A phenylalanine, held in a loop between helices, marks the site we are looking at on the RGS domain of mouse Regulator of G-protein signaling 3.

Here is the target: SLEKLLLHKYGLEVFQAFLRTEFSEENLEFWLACEDFKKVKSQSKMAAKAKKIFAEFIAIQACKEVNLDSYTREHTKENLQSITRGCFDLAQKRIFGLMEKDSYPRFLRSDLYLDLINQKKMSPPL

And here is the starting binder, an antibody Fv: VH: QVQLVQSGAEVKKPGASVKVSCKAFGYTSTPRQNHWVRQAPGQGLEWVGWINLNIDKTNYAQKFQGRVTMTRDTSISTAYMELSRLRSDDTAVYYCARVPEYSNKLDIWGQGTMVTVSS VL: DIQMTQSPSSVSASVGDRVTIACRASESVKFLLNWYQQRPGKAPQLLIYAASRLQSGVPSRFSGSGSGTDFTLTINSLQPEDFATYYCQQLWDRPLTFGGGTKLEIK

Predicted structure:
């Protein structure tokens, strides 16, 4: 599964490389940034990091803008008024879903994935 | 079996525009990416940009931003690159290259199109 | 932009020799590096992808190695048909950039 792939050291590295060859690596980078955000303990650092993530990935014409519907984008913007650990959860779930339905099936058929399996560096993810 | 065929050589004056076509034949699956790479006479390879063949997304090298437009017509399996405000240092062979579905590498290249810009 | 520096710019060698071509990136490109062969008047042809993976149909005398910033292409037992110019290309970040090329001349 995509969940298991993202927890595997070599799997994550190869999947990131695959997304870069498709010019869609911002999806994974956003997802990872959200995971790191949830680990922040300080409220002030959390607030600063949340604004940075929004500016980099979510704001209209952001340099690494991910593809979010307008509802999800506005919902996330409103969450920045009172930042919590869960403020990106909806956006993160949407972007995970995009990868799971589009990039991940292609990755499983890609040269990069098949080479990884053939060299026995990773068991096939379910 | 897969082949990319580009339009013929062009001679242009400075300030003009050129539009190069790249038509795909023999594909069994939908290609996803079309790249353009140029090579000035006696010089190396230079990436011009990229277009996604499935959605409306492009990316151009900064030096070409504002002068290049890449488009596609999927009904005839053809990609286009238009370069405007031509200068003499745009004289080069322009190659298209595609990334077939499930391939993650530039392994299919067109024959190249010579564009000569001279006053 | 990630700069790719190739060395040497040219090399002369005899049939049967081993030739090594270096490619250095200005910053890490992990393993996203390709090698191409270009014969005079022809389009480039992919030899190596993902730093070390041999493209289908390419003779096994070609090999690639390296990761991060330092990469090499090796041709074992050089053949007359290997007369060409060789390019590396990083695919880690946009714009995709090529090395300056290495012209291989066969004596």
């Amino acid at each position: 599964s995509l969940e298991k792939l993202l927890l595997h050291k070599y799997g994550l590295e190869v999947f990131q490389a695959f997304l870069r060859t498709e010019f869609s690596e911002e999806n994974l980078e956003f997802w990872l940034a959200c995971e790191d955000f949830k680990k922040v303990k300080s409220q002030s650092k959390m607030a600063a990091k949340a604004k940075k993530i929004f500016a980099e990935f979510i704001a209209i014409q952001a340099c690494k803008e991910v593809n979010l519907d307008s509802y999800t984008r506005e919902h996330t913007k409103e969450n920045l008024q009172s930042i919590t650990r869960g403020c990106f959860d909806l956006a993160q779930k949407r972007i995970f879903g995009l990868m799971e339905k589009d990039s991940y099936p292609r990755f499983l058929r890609s040269d990069l994935y098949l080479d990884l399996i053939n060299q026995k560096k990773m068991s096939p993810p379910l | 079996q897969v082949q990319l065929v580009q339009s013929g050589a062009e001679v242009k004056k400075p300030g003009a525009s050129v539009k190069v076509s790249c038509k795909a034949f023999g594909y069994t699956s939908t290609p996803r990416q079309n790249h353009w790479v140029r090579q000035a006479p006696g010089q190396g390879l230079e990436w011009v940009g990229w277009i996604n063949l499935n959605i409306d997304k492009t990316n151009y090298a900064q030096k070409f931003q504002g002068r290049v437009t890449m488009t596609r017509d999927t009904s005839i399996s053809t990609a286009y690159m238009e370069l405007s405000r031509l200068r003499s240092d745009d004289t080069a062979v322009y190659y298209c290259a595609r990334v077939p579905e499930y391939s993650n590498k530039l392994d299919i290249w067109g024959q190249g199109t010579m564009v000569t810009v001279s006053s | 932009d990630i700069q790719m520096t190739q060395s040497p710019s040219s090399v002369s060698a005899s049939v049967g020799d081993r030739v090594t071509i270096a490619c250095r990136a200005s910053e890490s490109v992990k393993f996203l590096l390709n090698w191409y062969q270009q014969r005079p008047g022809k389009a480039p042809q992919l030899l190596i992808y993902a730093a070390s993976r041999l493209q289908s149909g390419v003779p096994s005398r070609f090999s690639g190695s390296g990761s991060g910033t330092d990469f090499t292409l090796t041709i074992n037992s050089l053949q007359p048909e290997d007369f060409a110019t060789y390019y590396c290309q990083q695919l880690w970040d946009r714009p995709l950039t090529f090395g300056g090329g290495t012209k291989l001349e066969i004596k």

Every structure and outcome here was computed, and none was confirmed by experiment. Numbering is sequential along each chain, with no antibody scheme. I'll call binder residues heavy or light; the rest belong to the target. Each candidate was made from, and compared with, the best design so far: the reference.

We began with heavy Asn104Ala and light Arg53Gln. The asparagine had hydrogen-bonded to Thr21, while the arginine had salt-bridged Asp115 and hydrogen-bonded to Gln119. After these mutations, the binder showed a slight predicted gain in affinity and became the reference. The alanine lay against Thr21 and Leu112, the glutamine against Asp115, and heavy Ser103 gained a hydrogen bond to Asp111. A small nonpolar group may have suited Leu112, though neither mutation was tested alone.

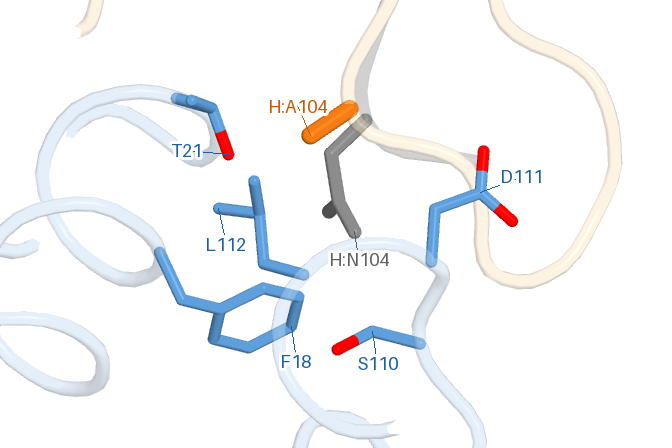
Heavy Asn104Ala is shown near Thr21 and Leu112, with the old side chain gray, the new orange and target residues blue. These views use one predicted model apiece and draw its polar contacts as dashes; a bond that most other predictions lack is treated as absent in the text.

Next came heavy Tyr102Phe, Ser103Gly and Asp107Gly. The tyrosine had touched Arg106 and hydrogen-bonded to Arg109 and, through its backbone, to Asp111. The serine had also bonded to Asp111; the aspartate had no lasting contact. This variant lost predicted affinity. Those hydrogen bonds disappeared, along with heavy Lys105's salt bridge to Asp111, perhaps because the glycines loosened CDR-H3.

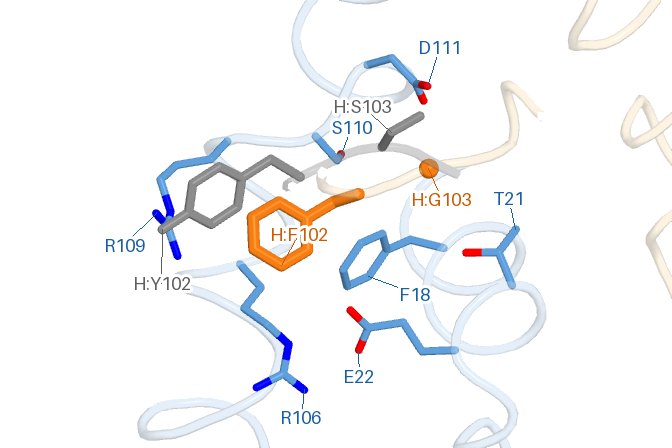
Heavy Tyr102Phe and Ser103Gly appear with Arg106, Arg109 and Asp111.

Heavy Ser103Lys and Ala104Asn, with light Gln53Arg, changed residues touching Asp111, Thr21, Leu112 and Asp115. For this variant, modelled binding strength shrank. The restored residues recovered their original bonds, but the lysine only grazed Asp111 and heavy Lys105 lost its salt bridge, suggesting a disturbed fit around that aspartate.

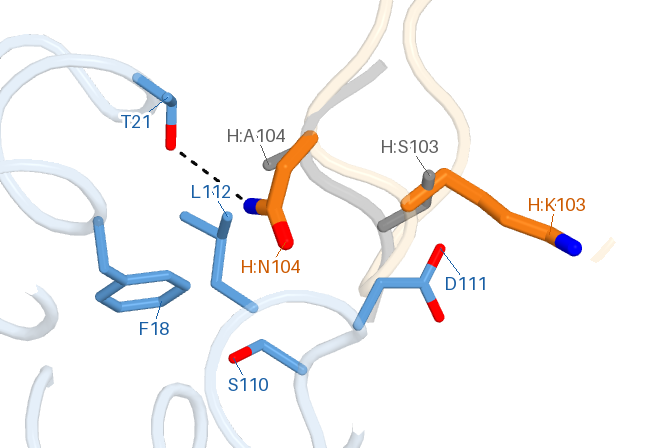
Heavy Ala104Asn and Ser103Lys appear with Thr21, Asp111 and Leu112.

Heavy Tyr102Phe, beside Arg106 and Arg109, was then combined with heavy Ala104Asn, beside Thr21, and light Gln53Leu, beside Asp115. Introducing them left predicted binding intact. The leucine also reached Leu116 and Gln119, possibly offsetting lost side-chain hydrogen bonds to Arg109 and Asp111. A tie left the reference in place.

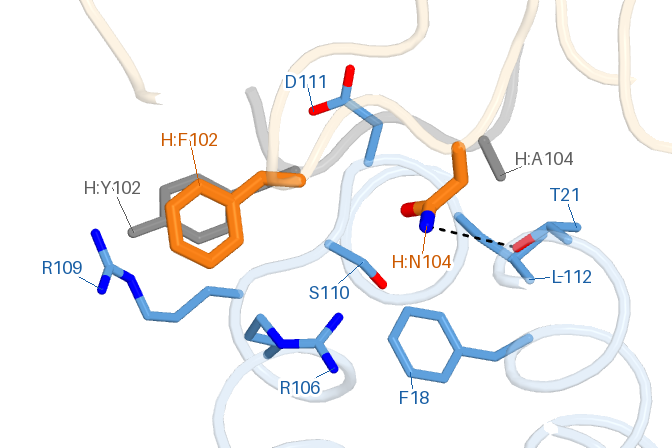
Heavy Tyr102Phe and Ala104Asn appear with Thr21, Arg109 and Leu112.

Heavy Ser103His replaced just the serine bonded to Asp111. This candidate was predicted to bind much like the reference. Histidine kept the hydrogen bond, so a larger side chain seemed acceptable if it did the same job.

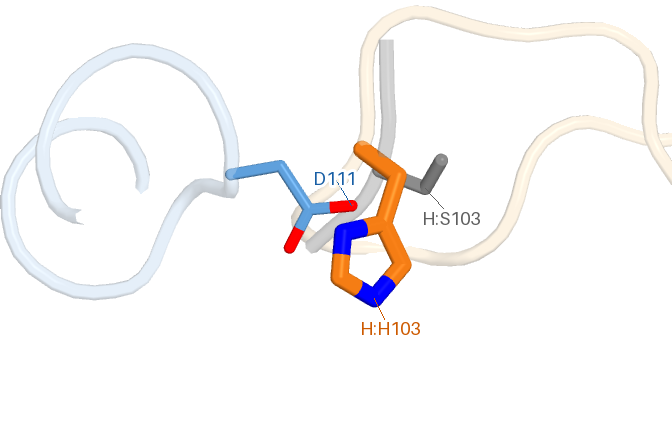
Heavy Ser103His appears with Asp111.

Heavy Ala104Asn and light Gln53Lys revisited the contacts with Thr21, Leu112 and Asp115. After these mutations, computed affinity was on par with the reference. The asparagine bonded to Thr21 and the lysine touched Asp115 without a salt bridge. Lost hydrogen bonds to Asp111 may have cancelled any benefit.

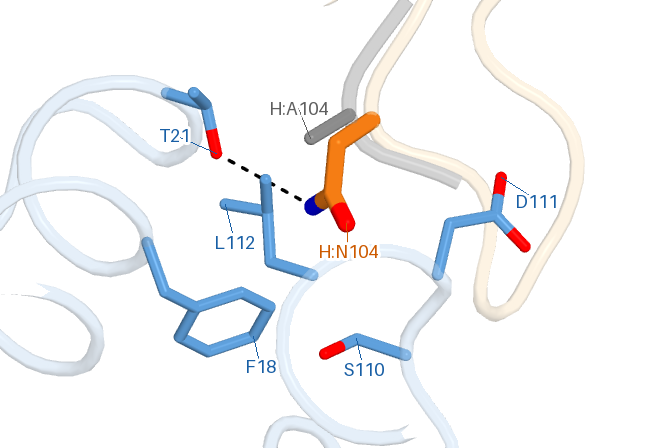
Heavy Ala104Asn appears with Phe18, Thr21 and Leu112.

Heavy Tyr102Asp and light Leu32Tyr replaced the ring against Arg106 and Arg109 and the leucine against Ala17 and Thr21. This variant lost a great deal of predicted affinity. It could not be placed reliably on the target, so contacts offered no explanation.

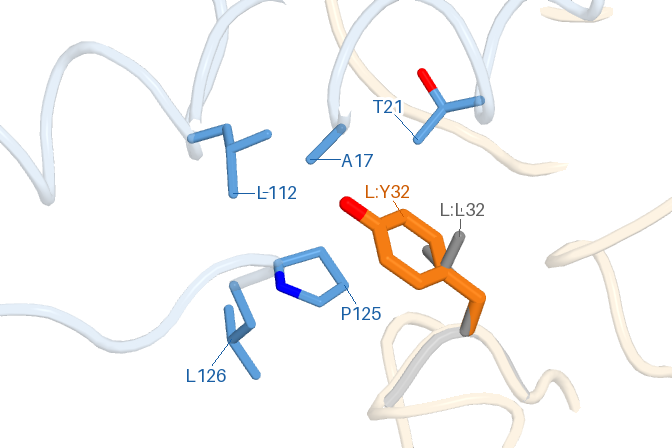
Light Leu32Tyr appears with Ala17 and Thr21, the old binder overlaid on the new pose.

Light Tyr49Asn changed a framework residue that had hydrogen-bonded to Asp115. For this variant, expected binding strength shrank. Asparagine made no lasting contact, probably being too short, and light Gln53 also let go of Asp115.

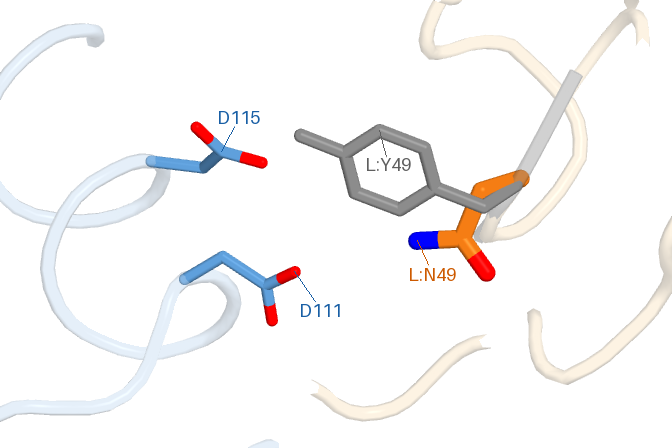
Light Tyr49Asn appears with Asp111 and Asp115.

Then came heavy Arg32Tyr, heavy Tyr102Phe and light Gln53Phe. The arginine had salt-bridged Glu22 while pressing against Arg106, the tyrosine had bonded to Arg109, and the glutamine had touched Asp115. Introducing the three raised predicted binding, giving a new reference. Heavy Tyr32 lay against Glu22 and hydrogen-bonded to Arg106, light Phe53 covered Asp115, Leu116 and Gln119, and heavy Phe102 kept its packing without the Arg109 bond. Relief of charge repulsion and broader packing could both have contributed.

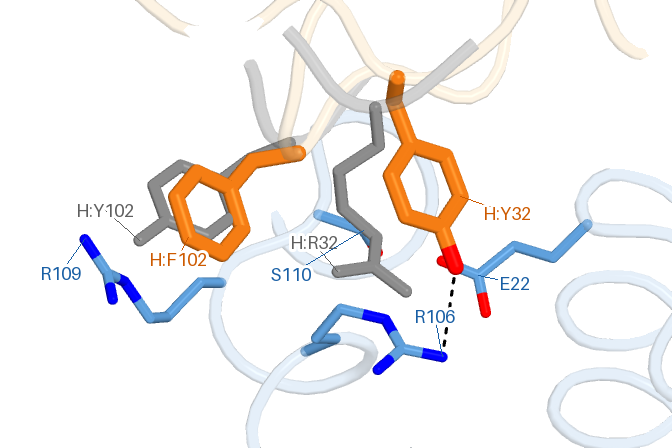
Heavy Tyr102Phe and Arg32Tyr appear with Glu22, Arg106 and Arg109.

Heavy Trp50Tyr and Lys57Tyr took us to that loop phenylalanine, Phe23. The tryptophan had rested against it, while the lysine had bonded to its backbone and salt-bridged Glu26. This candidate was predicted to bind more loosely. Heavy Tyr50 still met Phe23, but heavy Tyr57 found no steady partner, and heavy Trp47 and Asn59 lost contact with Phe23. The grip on the loop had apparently slackened.

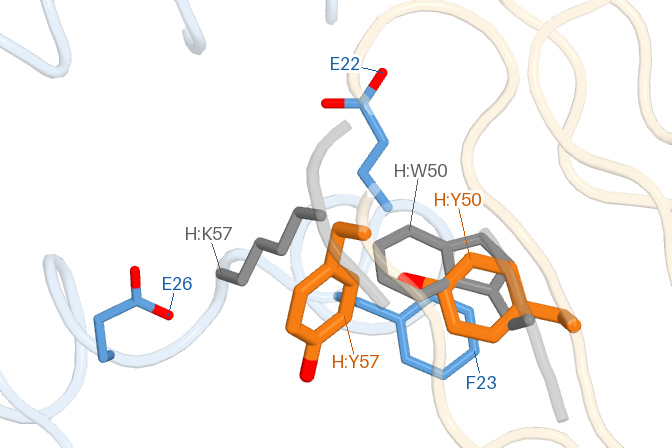
Heavy Trp50Tyr and Lys57Tyr appear with Phe23 and Glu26.

Heavy Lys105Val replaced a lysine lying against Asp111. After this mutation, the binder showed a predicted loss in affinity. Valine made no steady contact and heavy Ser103 lost its bond to Asp111, suggesting that the long lysine had helped seat the loop.

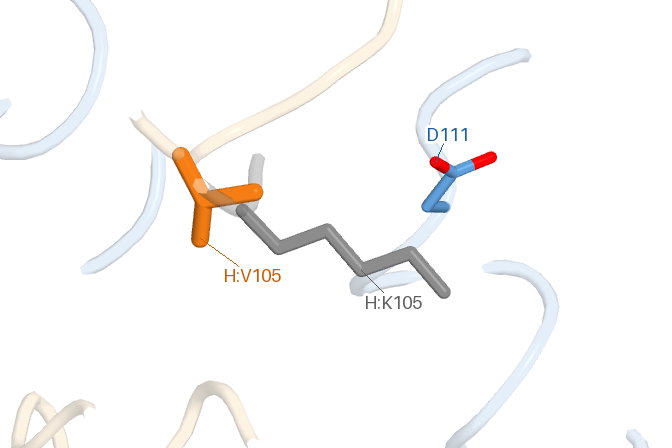
Heavy Lys105Val appears with Asp111.

Heavy Lys105Arg came with light Lys30Glu and Phe53Lys. The old residues had, respectively, touched Asp111, brushed Glu13, and covered Asp115, Leu116 and Gln119. This variant's computed affinity fell sharply. No dependable arrangement of the complex emerged, leaving the cause unresolved.

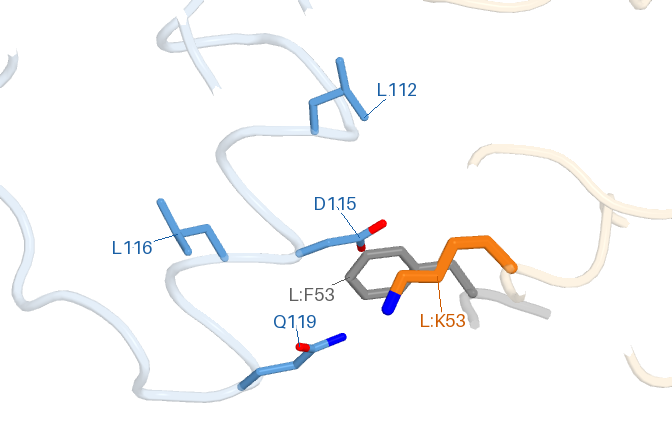
Light Phe53Lys appears with Asp115, Leu116 and Gln119.

Heavy Trp50Ile and light Leu96Tyr changed neighbours of Phe23, while heavy Phe102Ile changed the ring against Arg106 and Arg109. For this variant, modelled binding strength declined. The binder shifted: heavy Ile50 scarcely reached Phe23, light Tyr96 only brushed Arg20 and Thr21, and heavy Ile102 moved to Phe18, Ser110 and Leu112. Reshaping both regions probably unseated it.

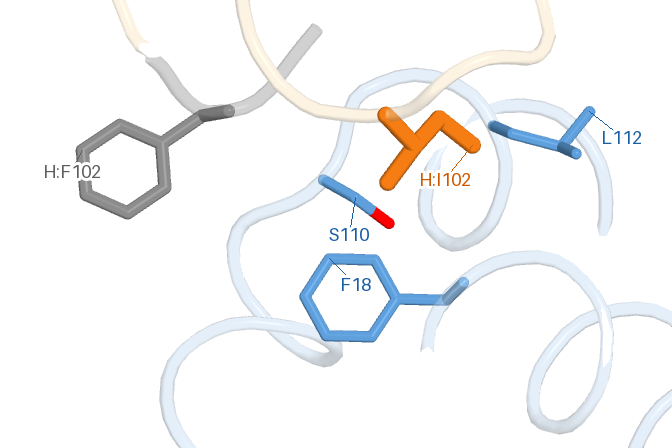
Heavy Phe102Ile appears with Phe18, Ser110 and Leu112, the old binder overlaid on the new pose.

Heavy Trp50Glu, with light Leu32Tyr and Phe53Tyr, altered the contacts at Phe23, at Ala17 and Thr21, and around Leu116. Introducing them greatly lowered predicted binding, and the binder's placement was uncertain. A charge beside Phe23 or extra bulk near Ala17 might have been responsible, but that is conjecture.

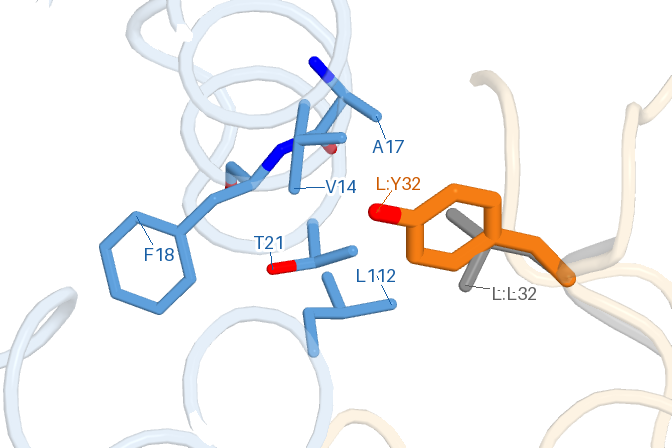
Light Leu32Tyr appears with Val14, Ala17 and Thr21, the old binder overlaid on the new pose.

Heavy Lys105Pro returned to the lysine against Asp111. This candidate was expected to bind more loosely. Proline touched Thr21 instead and, as with valine, heavy Ser103 lost its Asp111 bond, again suggesting a supporting role for the lysine.

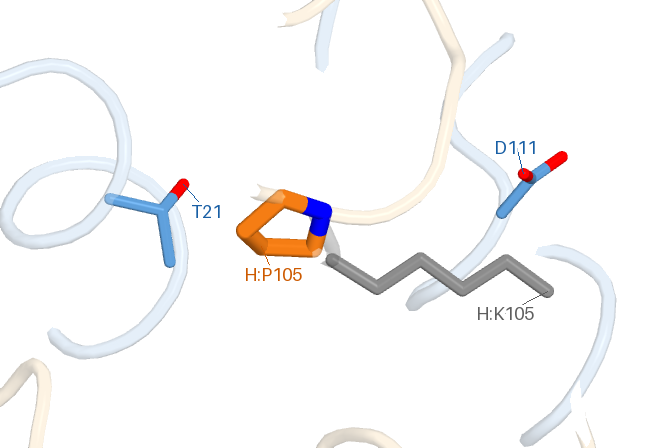
Heavy Lys105Pro appears with Thr21 and Asp111.

Heavy Phe102Tyr put a hydroxyl back on the ring against Arg106 and Arg109. After this mutation, the binder showed a slight gain in predicted affinity and became the reference. The existing contacts stayed, and the hydrogen bond to Arg109 returned, which likely accounted for the difference.

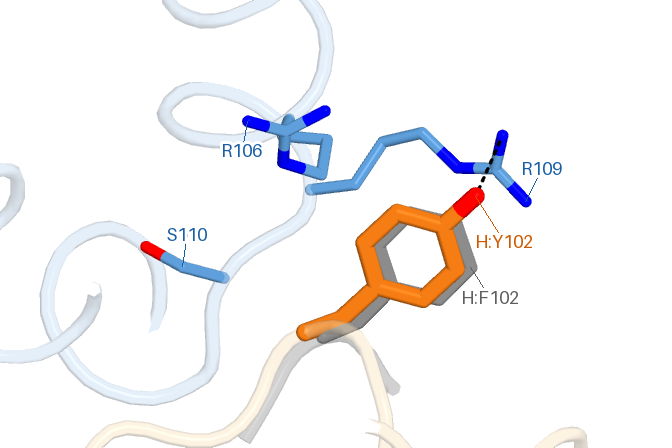
Heavy Phe102Tyr appears with Arg106, Arg109 and Ser110.

Heavy Asn59Met changed another residue touching Phe23. This variant kept its predicted affinity, and the reference stood. Methionine also met Phe23, while heavy Lys57 lost its bonds to Phe23 and Glu26. Light Arg94 picked up a salt bridge to Glu26, perhaps compensating.

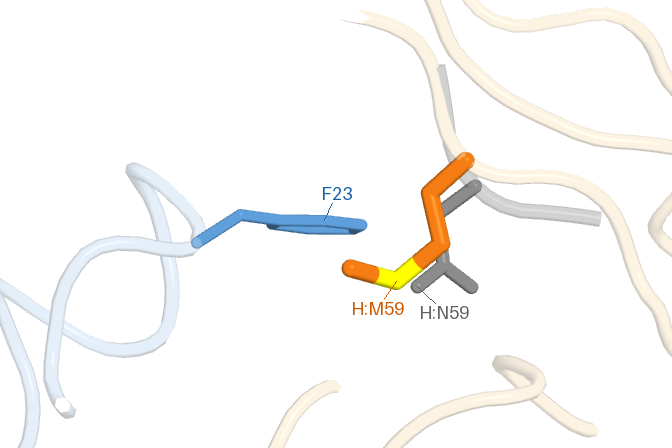
Heavy Asn59Met appears with Phe23.

Heavy Asp56Gly, at a position without steady contact, accompanied heavy Tyr102Phe, beside Arg109, and light Phe53Met, beside Leu116. For this variant, computed binding strength shrank. Methionine touched the same residues as the ring it replaced, but hydrogen bonds to Arg109 and the backbones of Phe23 and Asp111 were lost. The missing hydroxyl probably explained part of the decline.

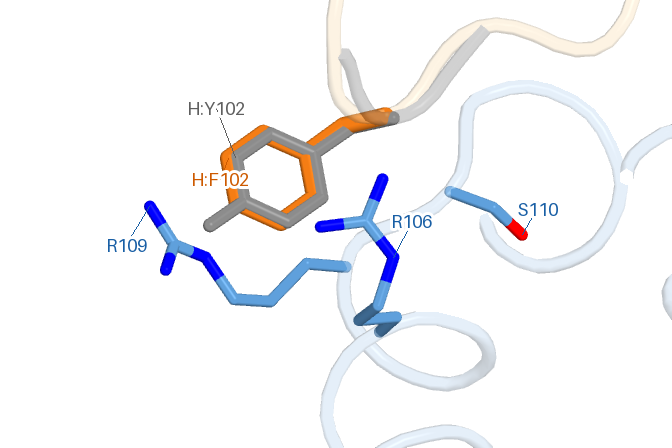
Heavy Tyr102Phe appears with Arg106, Arg109 and Ser110.

Light Arg94His replaced an arginine that both lay against Phe23 and salt-bridged Glu25. Introducing it sharply lowered predicted binding. Histidine kept the Phe23 contact but lost the salt bridge, and heavy Asn59 and light Tyr49 lost contacts too. Arginine's reach and charge seemed to anchor this edge of the interface.

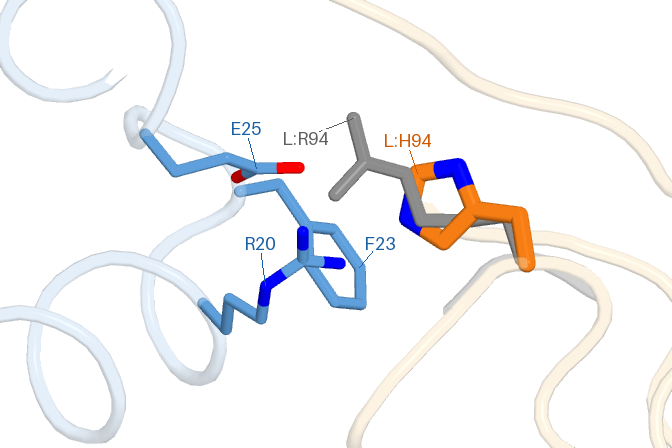
Light Arg94His appears with Arg20, Phe23 and Glu25.

The best design overall was therefore the heavy Phe102Tyr candidate. It differed from the start by heavy Arg32Tyr, heavy Asn104Ala and light Arg53Phe, and was predicted to bind far better.

Here is its sequence: VH: QVQLVQSGAEVKKPGASVKVSCKAFGYTSTPYQNHWVRQAPGQGLEWVGWINLNIDKTNYAQKFQGRVTMTRDTSISTAYMELSRLRSDDTAVYYCARVPEYSAKLDIWGQGTMVTVSS VL: DIQMTQSPSSVSASVGDRVTIACRASESVKFLLNWYQQRPGKAPQLLIYAASFLQSGVPSRFSGSGSGTDFTLTINSLQPEDFATYYCQQLWDRPLTFGGGTKLEIK

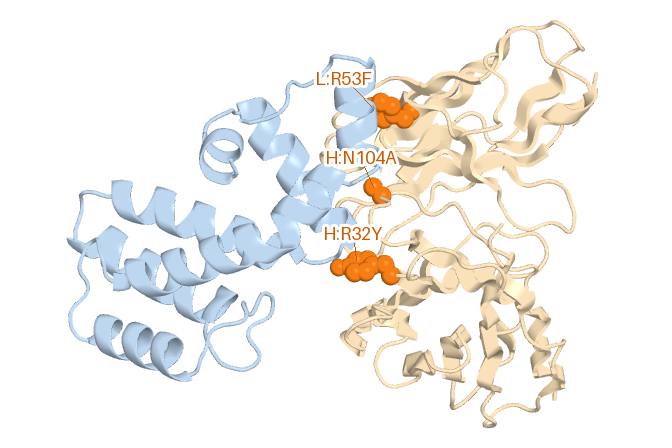
The whole final complex shows the target in pale blue, the binder in pale orange, and side chains differing from the start as orange spheres.

So what did this target want? The predictions favored enclosing Phe23 with heavy His35, Trp47 and Trp50 and light Leu96, with either asparagine or methionine at heavy 59. Beside that pocket they favored long positive side chains, most clearly light Arg94 for Glu25, and less certainly heavy Lys57 for Glu26.

Along the helices, they favored tyrosine at heavy 102 for Arg109, a hydrogen-bonding serine or histidine at heavy 103 and lysine at heavy 105 for Asp111, and tyrosine at light 49 for Asp115. A neutral tyrosine at heavy 32, a small alanine at heavy 104 and a nonpolar ring at light 53 belonged to favored combinations, though none was tested alone.

The predictions argued against shortening light 49, light 94 or heavy 105. They also cautioned against tyrosine at light 32, replacing heavy Trp50 and removing the ring at heavy 102, although those changes always came with other mutations.